User: The target is a Uma2 family endonuclease from the PVC group, possibly just one domain of it: MFRPALQNRFCEDNISRRRLRFLAYLAGVPITIELPDLETQTSFNLARWAEILADPRLATLPDRIETDRYGRIVMTPPPGFVHSDRQGRIIGLLNERLRDGNALPECPLSTADGVKAIDVAWLAKGRAEFRDRPLVLTSAPEICIEVLSPSNRTAELTEKRALYFDAGATEVWICNLDGTTSFFVAPDHQVSTSSLCATFPQIIP

The starting nanobody, numbered sequentially along its chain, is: QVQLQESGGGLVQAGGSLRLSCAVSGISVSILDMYWYRQAPGKQRELVAIIYDSGYPLYADSAKGRFTISRDNTKNTVYLQMDNLKPEDTAVYYCNARQGRDNYWGQGTQVTVSS

Backbone model:
């Protein structure tokens, strides 16, 4: 498993446009293949996501699509009613209580591990994305929320929290299977209430 | 090359005011999202306020109504005006600048609010 906080090939402002190379074999002969000159994991994620959205074969699938850091497609089945109902209720509550922004579902975010679809995101009104209308966010929403389903594993959620904070999230919330909400201000630091929305209910039915 | 330097901290009585400054060098403050965080002893660093490159401010609930973030592009400086200070505001205050994947931190300035 890759480590979500590490982008060792493309970080640190090294704009050395080193072409990525790997050894491959064609008819038993070794060859060097050069990949496009991409500056960062973010540039790679954006280019790969554009390819995925343009692929008509993927458009016919009912699955939710994400990518990993190597651009591989990660598919999950469509959500059940409880997940969708909670997602909708959380969006409604955020838009009611945090009026200086907008809550939206299934928000695509470029992370150290590819493009992830955030179950519910809240973005402050001052964000440039409302003007620029990008294909995918490159900086995390202020609040990133995952709504659990029975198929989720604890390790997956821990990984996503770390990825969202690495991408710049201020808070990450988890809506647990019992409807309670867990609030995080760092990957491993849970708090009892949100500092951005202190009145948010502890339980979503 | 990019440097952030906080100033304006100190000791103040409860109910008092302080203005923190974050002087930015090496890059224009007008293209940055600027953050104030604070960290009390034994606690995690917590968000206080953001001012986006557009000039739009966002506040944590603990800061709303008492603190004001502002920016002076001519001086390349971000301010945090803190009014009606309480002992629980005692912390080291840090400014943080973000631009894409770039993330810069200052060294912090101590604010101590006595009862």
């Amino acid at each position: 498993m890759f480590r979500p906080a590490l982008q060792n090939r493309f970080c640190e402002d090294n704009i050395s446009r080193r072409r990525l190379r790997f050894l491959a074999y064609l008819a038993g002969v070794p060859i060097t293949i050069e990949l496009p000159d991409l500056e960062t994991q973010t540039s790679f994620n954006l280019a790969r996501w554009a390819e995925i959205l343009a692929d008509p074969r993927l458009a016919t699938l009912p699955d939710r699509i994400e990518t990993d850091r190597y651009g591989r497609i990660v598919m999950t089945p469509p959500p059940g009613f409880v997940h969708s109902d909670r997602q909708g209720r959380i969006i409604g509550l955020l838009n009611e209580r945090l009026r200086d922004g907008n809550a939206l579902p299934e928000c695509p975010l470029s992370t150290a591990d590819g493009v992830k679809a955030i179950d519910v995101a809240w973005l402050a009104k001052g964000r440039a994305e409302f003007r620029d209308r990008p294909l995918v966010l490159t900086s995390a929403p202020e609040i990133c929320i995952e709504v659990l389903s029975p198929s989720n594993r604890t390790a997956e959620l821990t990984e996503k929290r770390a990825l969202y904070f690495d991408a710049g999230a201020t808070e990450v919330w988890i809506c647990n299977l019992d409807g309670t909400t867990s609030f995080f201000v760092a990957p491993d630091h849970q708090v009892s209430t949100s500092s951005l929305c202190a009145t948010f209910p502890q339980i979503i039915p | 090359q990019v440097q952030l330097q906080e100033s304006g901290g100190g000791l103040v009585q409860a109910g008092g005011s302080l203005r923190l400054s974050c002087a930015v060098s090496g890059i224009s403050v007008s293209i940055l999202d600027m953050y104030w965080y604070r960290q009390a002893p034994g606690k995690q660093r917590e968000l206080v306020a953001i001012i986006y490159d557009s000039g739009y401010p966002l506040y944590a609930d603990s800061a709303k109504g008492r603190f004001t973030i502002s920016r002076d592009n001519t001086k390349n400086t971000v301010y945090l005006q803190m009014d009606n200070l309480k002992p629980e505001d005692t912390a080291v205050y840090y400014c943080n600048a973000r631009q894409g994947r770039d993330n810069y931190w200052g060294q912090g300035t101590q604010v101590t609010v006595s009862s």

Every structure and binding outcome here is computed, not measured.

In the binder, CDR2 residue Y52 rests against target A124, G126 and R127 and hydrogen-bonds to E142. Y59 grazes target L196, and R98 in CDR3 hydrogen-bonds to the backbone of target G168. Would Y52F+Y59V+R98F make the complex more or less stable?

Advisor: Much less stable, by prediction, and the mutant has no reliable pose. Phenylalanine lacks the hydrogen-bonding groups of both Y52 and R98, which may matter, but no single substitution can be blamed.

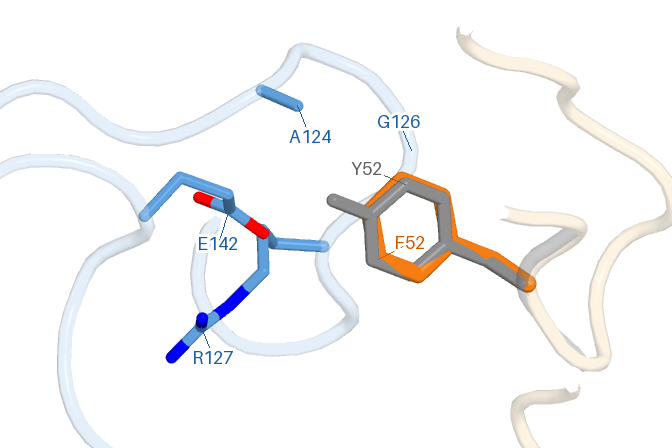
Y52F on the earlier design's pose, near target A124, G126, R127 and E142, with the old side chain gray, the new one orange and target residues blue. These views use one predicted model apiece and draw its polar contacts as dashes; the discussion ignores those that don't recur across predictions.

User: Should I prioritize Y52W, a larger ring at the binder position touching target A124, G126, R127 and E142?

Advisor: No, predicted binding falls sharply, and the binder's placement becomes uncertain. Being aromatic is evidently not enough. Tryptophan is probably too bulky, or cannot offer a donor to target E142 where the tyrosine hydroxyl does.

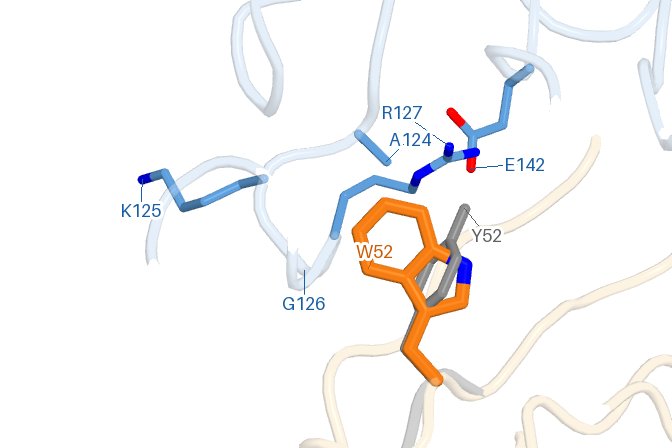
Y52W on the earlier pose, beside target A124, K125, G126, R127 and E142.

User: In CDR2, binder S54 hydrogen-bonds to the backbone of target G126, while Y56 lies against target D100, K125 and G126 and hydrogen-bonds to D100. Is S54H+Y56W favourable?

Advisor: No, it is predicted to be strongly unfavourable, with no dependable binding geometry. Both side chains grow and might crowd the target loop around G126, though their effects cannot be separated.

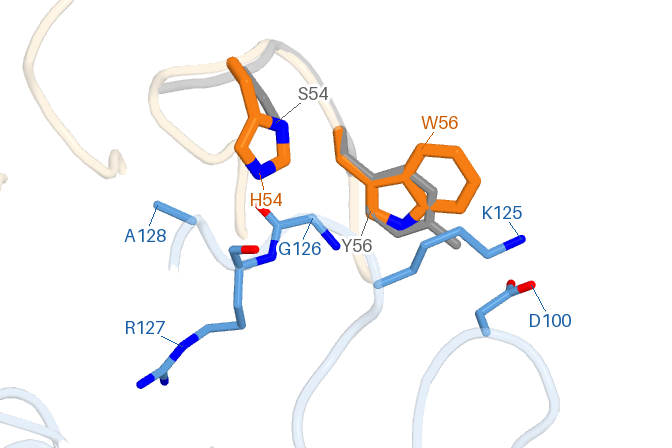
S54H+Y56W on the earlier pose, near target D100, K125, G126 and R127.

User: Y52W+Y56N+D102N replaces both binder tyrosines flanking that loop, plus a CDR3 aspartate with no lasting target contact. What happens to stability?

Advisor: Computed stability drops steeply, and the pose is unresolved. Y52W does comparable harm alone, so this says little about the other two substitutions.

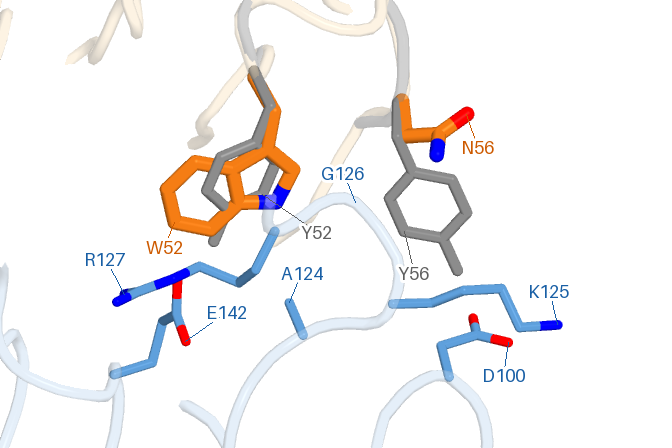
Y52W+Y56N on the earlier pose, with target D100, K125, G126, R127 and E142.

User: Is Y56A worth making? It removes the binder ring lying on target D100, K125 and G126.

Advisor: No, expected binding is far weaker, and no trustworthy complex emerges. This isolates position 56: a methyl group presumably cannot cover the stretch of target loop that the ring does.

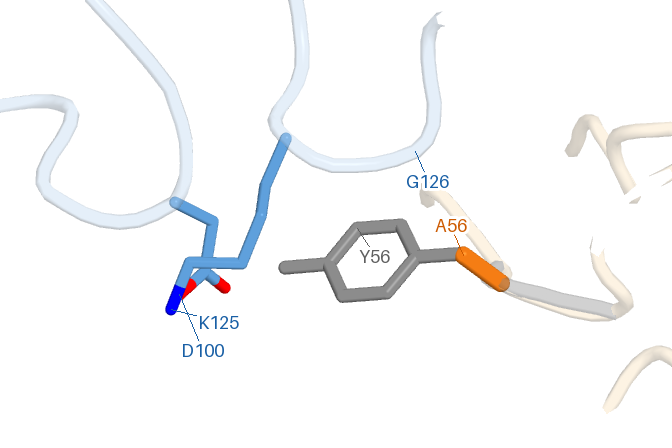
Y56A on the earlier pose, next to target D100, K125 and G126.

User: Binder R101, in CDR3, only brushes target F10 and E12. Does R101N help or harm binding?

Advisor: It does great harm in the prediction, leaving the binding mode unclear. Such faint contacts do not explain that, although arginine's reach or positive charge may contribute.

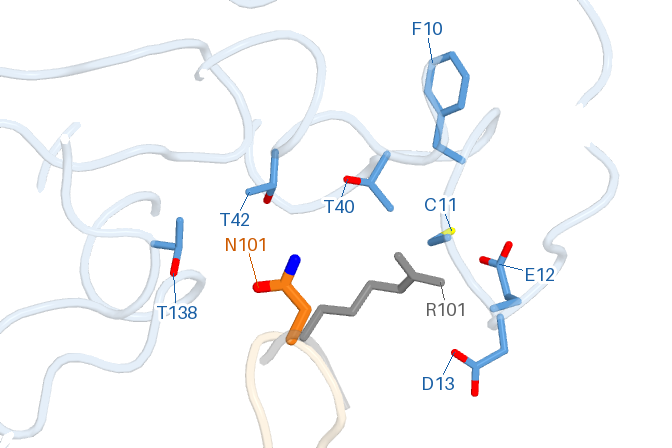
R101N on the earlier pose, near target F10, E12 and D13.

User: Binder L58, in CDR2, nestles against target W122, A124 and L196. Would L58M stabilize or destabilize the complex?

Advisor: The modelled complex is far less stable, with no well-defined pose. Methionine is also hydrophobic, but unbranched and more flexible, so this nonpolar patch may depend on leucine's particular shape.

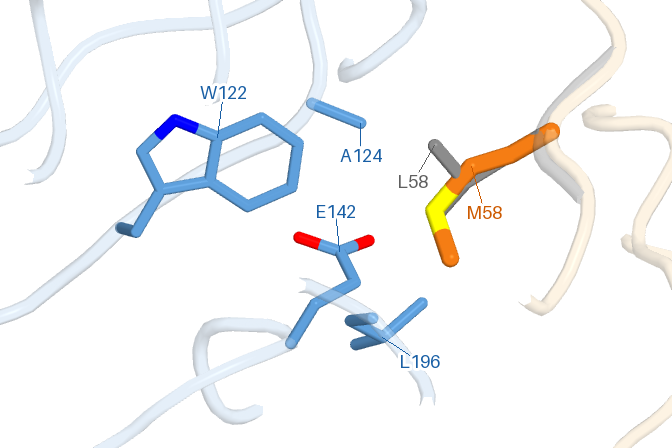
L58M on the earlier pose, among target W122, A124, E142 and L196.

User: Should I put I50L+Y56K high on my list? Binder I50, in CDR2, skims target T170, and Y56 contacts target D100, K125 and G126.

Advisor: No, predicted binding falls a long way, and the docking is unreliable. Lysine could in principle pair with target D100, but it gives up the ring and brings positive charge near K125. I50L may also contribute.

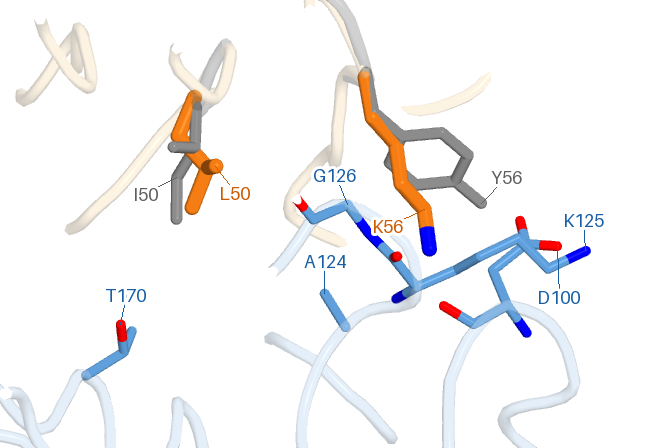
I50L+Y56K on the earlier pose, near target D100, K125, G126 and T170.

User: Is Y52T a good change? It keeps a hydroxyl at the binder position that bonds to target E142 and leans on A124, G126 and R127.

Advisor: No, it is computed to be very unfavourable, without a credible pose. Threonine is probably too short to reach target E142 or fill the ring's space. With Y52W, this suggests the site needs tyrosine's size and shape.

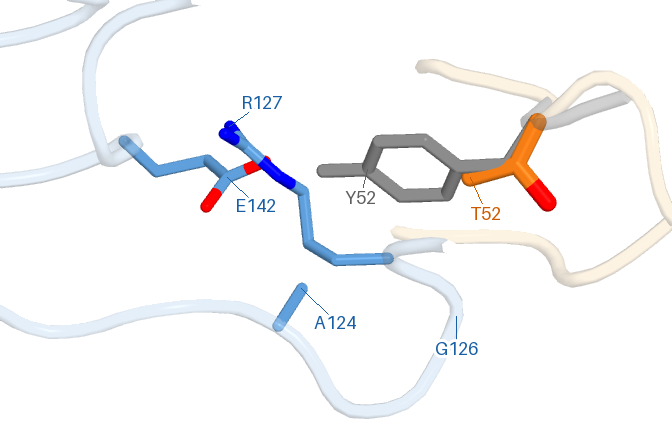
Y52T on the earlier pose, facing target A124, G126, R127 and E142.

User: Binder Y56 lies on the target's G126 loop, L58 meets the W122 patch, and R101 lightly touches target F10 and E12. How stable is the complex with Y56E+L58S+R101G?

Advisor: Far less stable, the prediction says, and its arrangement is uncertain. All three positions have already proved sensitive individually. Losing a ring, a hydrophobic contact and a positive charge could each play a part.

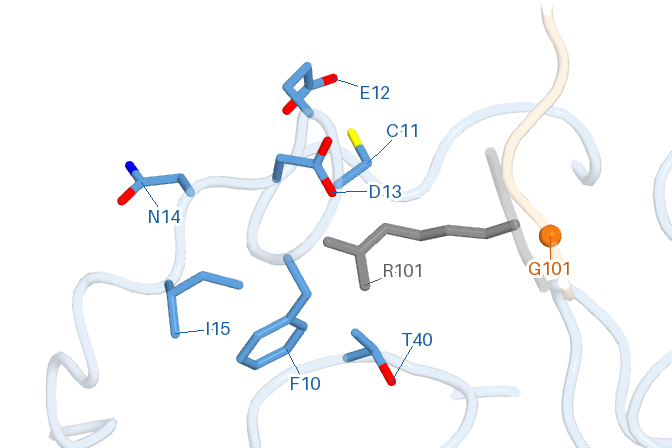
R101G on the earlier pose, near target F10, E12, D13 and N14.

User: Does I50Q deserve priority, given that binder I50 makes only glancing contact with target T170?

Advisor: No, expected binding is much poorer, and the binder finds no convincing position. That light contact does not explain the loss. Isoleucine might support neighbouring binder side chains in a way polar glutamine cannot.

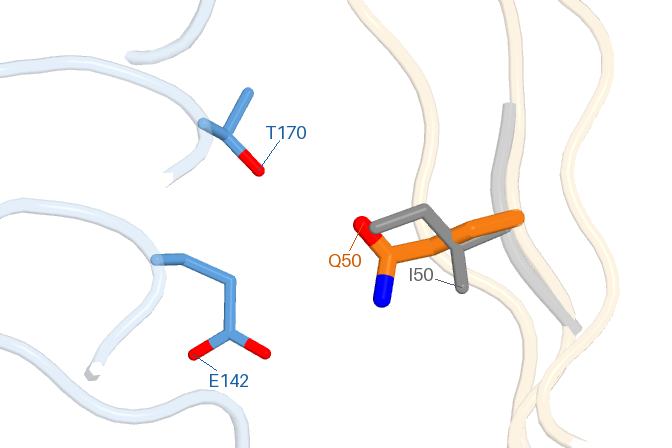
I50Q on the earlier pose, near target E142 and T170.

User: Is Y56F+R98K+Q99R favourable? Binder Y56 hydrogen-bonds to target D100, R98 bonds to the backbone of target G168, and Q99 in CDR3 has no persistent contact.

Advisor: Yes, predicted binding improves over the start, making this the best design so far and the base for further substitutions. F56 still lies against target D100, K125 and G126 without the hydrogen bond, suggesting the ring matters more than the hydroxyl. K98 just grazes target G168 and A169, and R99 makes no lasting contact. These contacts do not show which substitution brings the gain.

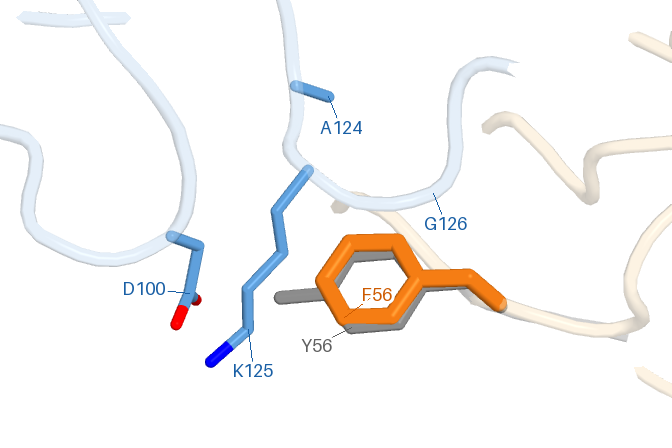
Y56F beside target D100, A124, K125 and G126.

User: In that design, binder R101 lies against target A112 and forms a salt bridge with D166. Binder G100 brushes target T138, S139 and A167, and F56 covers the G126 loop. Would F56T+G100S+R101Q raise or lower stability?

Advisor: It lowers predicted stability, so the best design so far stands. The pose shifts: T56 touches only target G126, S100 has no steady partner, and Q101 hydrogen-bonds to target T42. Binder Y52 also loses target R127. The missing ring and salt bridge are plausible causes, though neither is isolated.

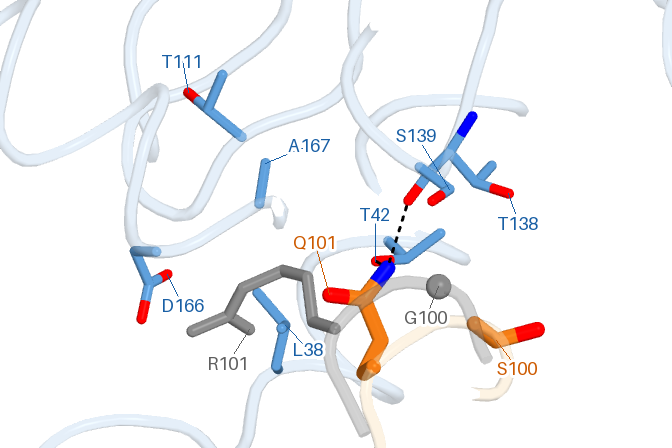
G100S+R101Q, with target T42, T138, S139, D166 and A167.

User: Should I prioritize L32V? Binder L32, in CDR1, has no consistent contact with the target.

Advisor: Yes, computed binding rises, and this mutant becomes the best design so far. V32 has no consistent contact either, so the interface offers no explanation. An indirect effect on the binder's loops is possible.

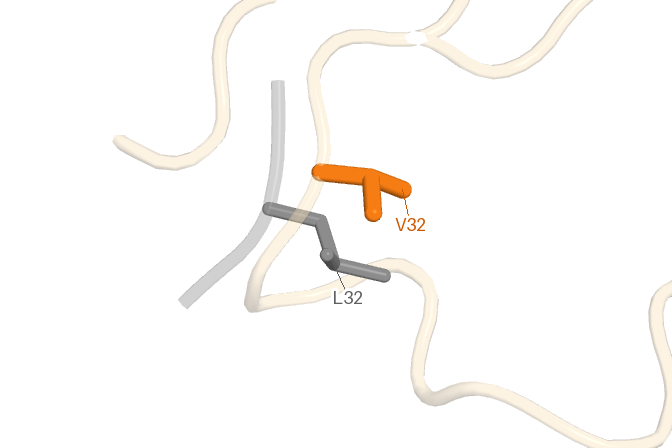
L32V, with no target residue close enough to be drawn.

User: Binder Y52 still bonds to target E142, the backbone of binder G100 now hydrogen-bonds to target S139, and R101 touches target L38 and A112 while pairing with D166. Is Y52K+G100V+R101F beneficial?

Advisor: No, it is predicted to be far worse than the best design so far, and it binds in a different pose. K52 bonds to the backbone of target A169 and touches T170, rather than pairing with E142. V100 merely skims target D166, and F101 skims R17. Disrupting CDR2 and CDR3 anchors together probably lets the binder move.

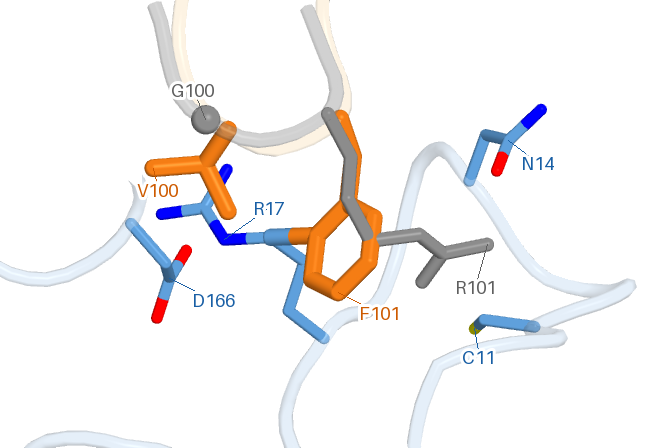
G100V+R101F near target C11, N14, R17 and D166, with the old binder laid onto the new pose.

User: Binder Y35, in CDR1, lightly touches target G168 and T170, while Y52 and F56 flank the G126 loop. Would Y35T+Y52R+F56I make a more or less stable complex?

Advisor: Much less stable in the model, so it is not kept. The pose shifts, T35 and I56 have no steady contacts, and R52 only brushes target T170. Binder L47 loses target T170 and L196, and S54 loses its bond to G126. The removed rings may help hold the whole face in register.

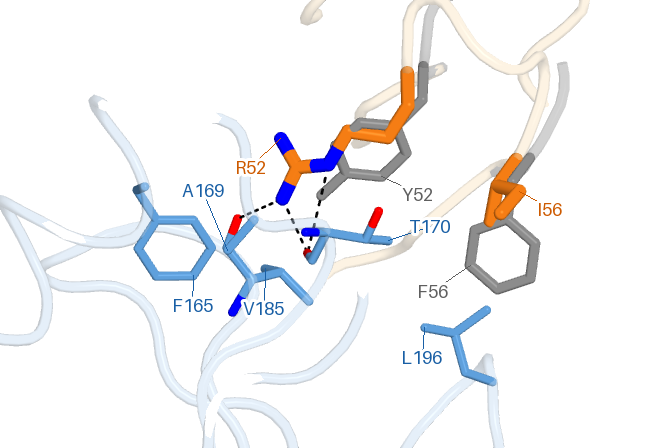
Y52R+F56I near target F165, A169, T170 and L196, with the old binder laid onto the new pose.

User: Neither binder P57 in CDR2 nor N103 in CDR3 holds a steady target contact. Is P57T+N103Q worth prioritizing?

Advisor: Yes, predicted binding rises, making this the best design so far. Q103 hydrogen-bonds to the backbone of target F165 and D166, in a helix, while T57 has no lasting contact. Glutamine's extra methylene plausibly supplies the reach, but replacing proline could also help.

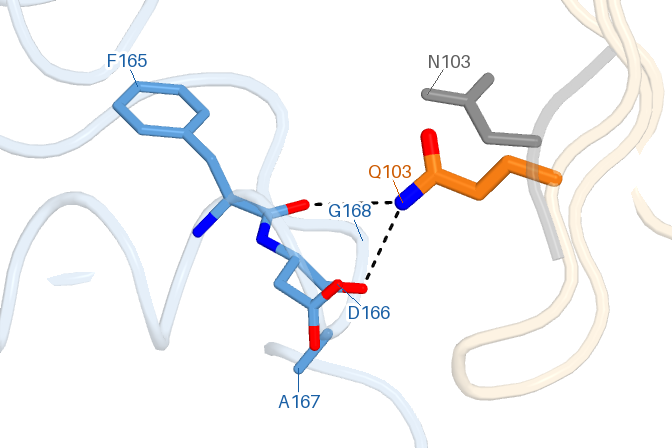
N103Q beside target F165, D166, A167 and G168.

User: Which design is best overall?

Advisor: The one carrying L32V+Y56F+P57T+R98K+Q99R+N103Q, which is predicted to bind far better than the start, with a confidently modelled interface: QVQLQESGGGLVQAGGSLRLSCAVSGISVSIVDMYWYRQAPGKQRELVAIIYDSGFTLYADSAKGRFTISRDNTKNTVYLQMDNLKPEDTAVYYCNAKRGRDQYWGQGTQVTVSS

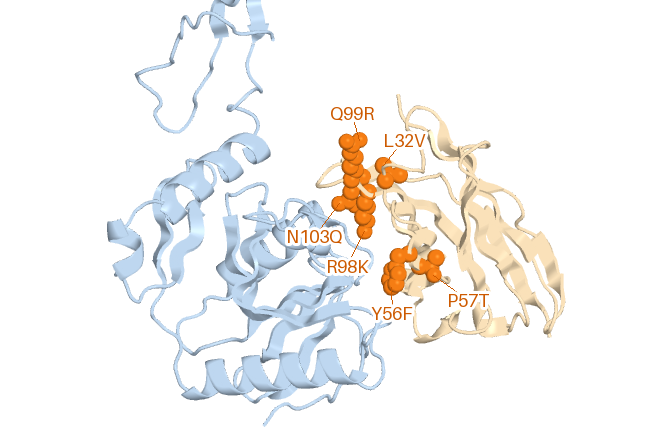
The whole final complex, with the target pale blue, the binder pale orange and side chains that differ from the start as orange spheres.

User: What does this target want from a binder?

Advisor: The predictions favour a closely fitted CDR2: tyrosine at 52 to pack on target A124 and R127 and bond to E142, a phenylalanine or tyrosine ring at 56 against target D100, K125 and G126, and leucine at 58 on target W122 and L196. Binder S54 bonds to the backbone of target G126, though it is never changed alone.

In CDR3, they favour arginine at 101 for the salt bridge with target D166. The best design also uses the backbone of G100 to bond to target S139, and Q103 to reach the backbone of target F165 and D166. Binder I50 and V32 are favoured for reasons the contacts leave unexplained.

The binder's framework contributes too, although no substitution tests it: Q44 bonds to target H189, L47 rests on target T170 and L196, and A60 and D61 meet target S195, with D61 also bonding to A198.

The predictions argue against replacing Y52, removing the ring at 56, giving up R101 or making position 50 polar, and against even a mild change like L58M.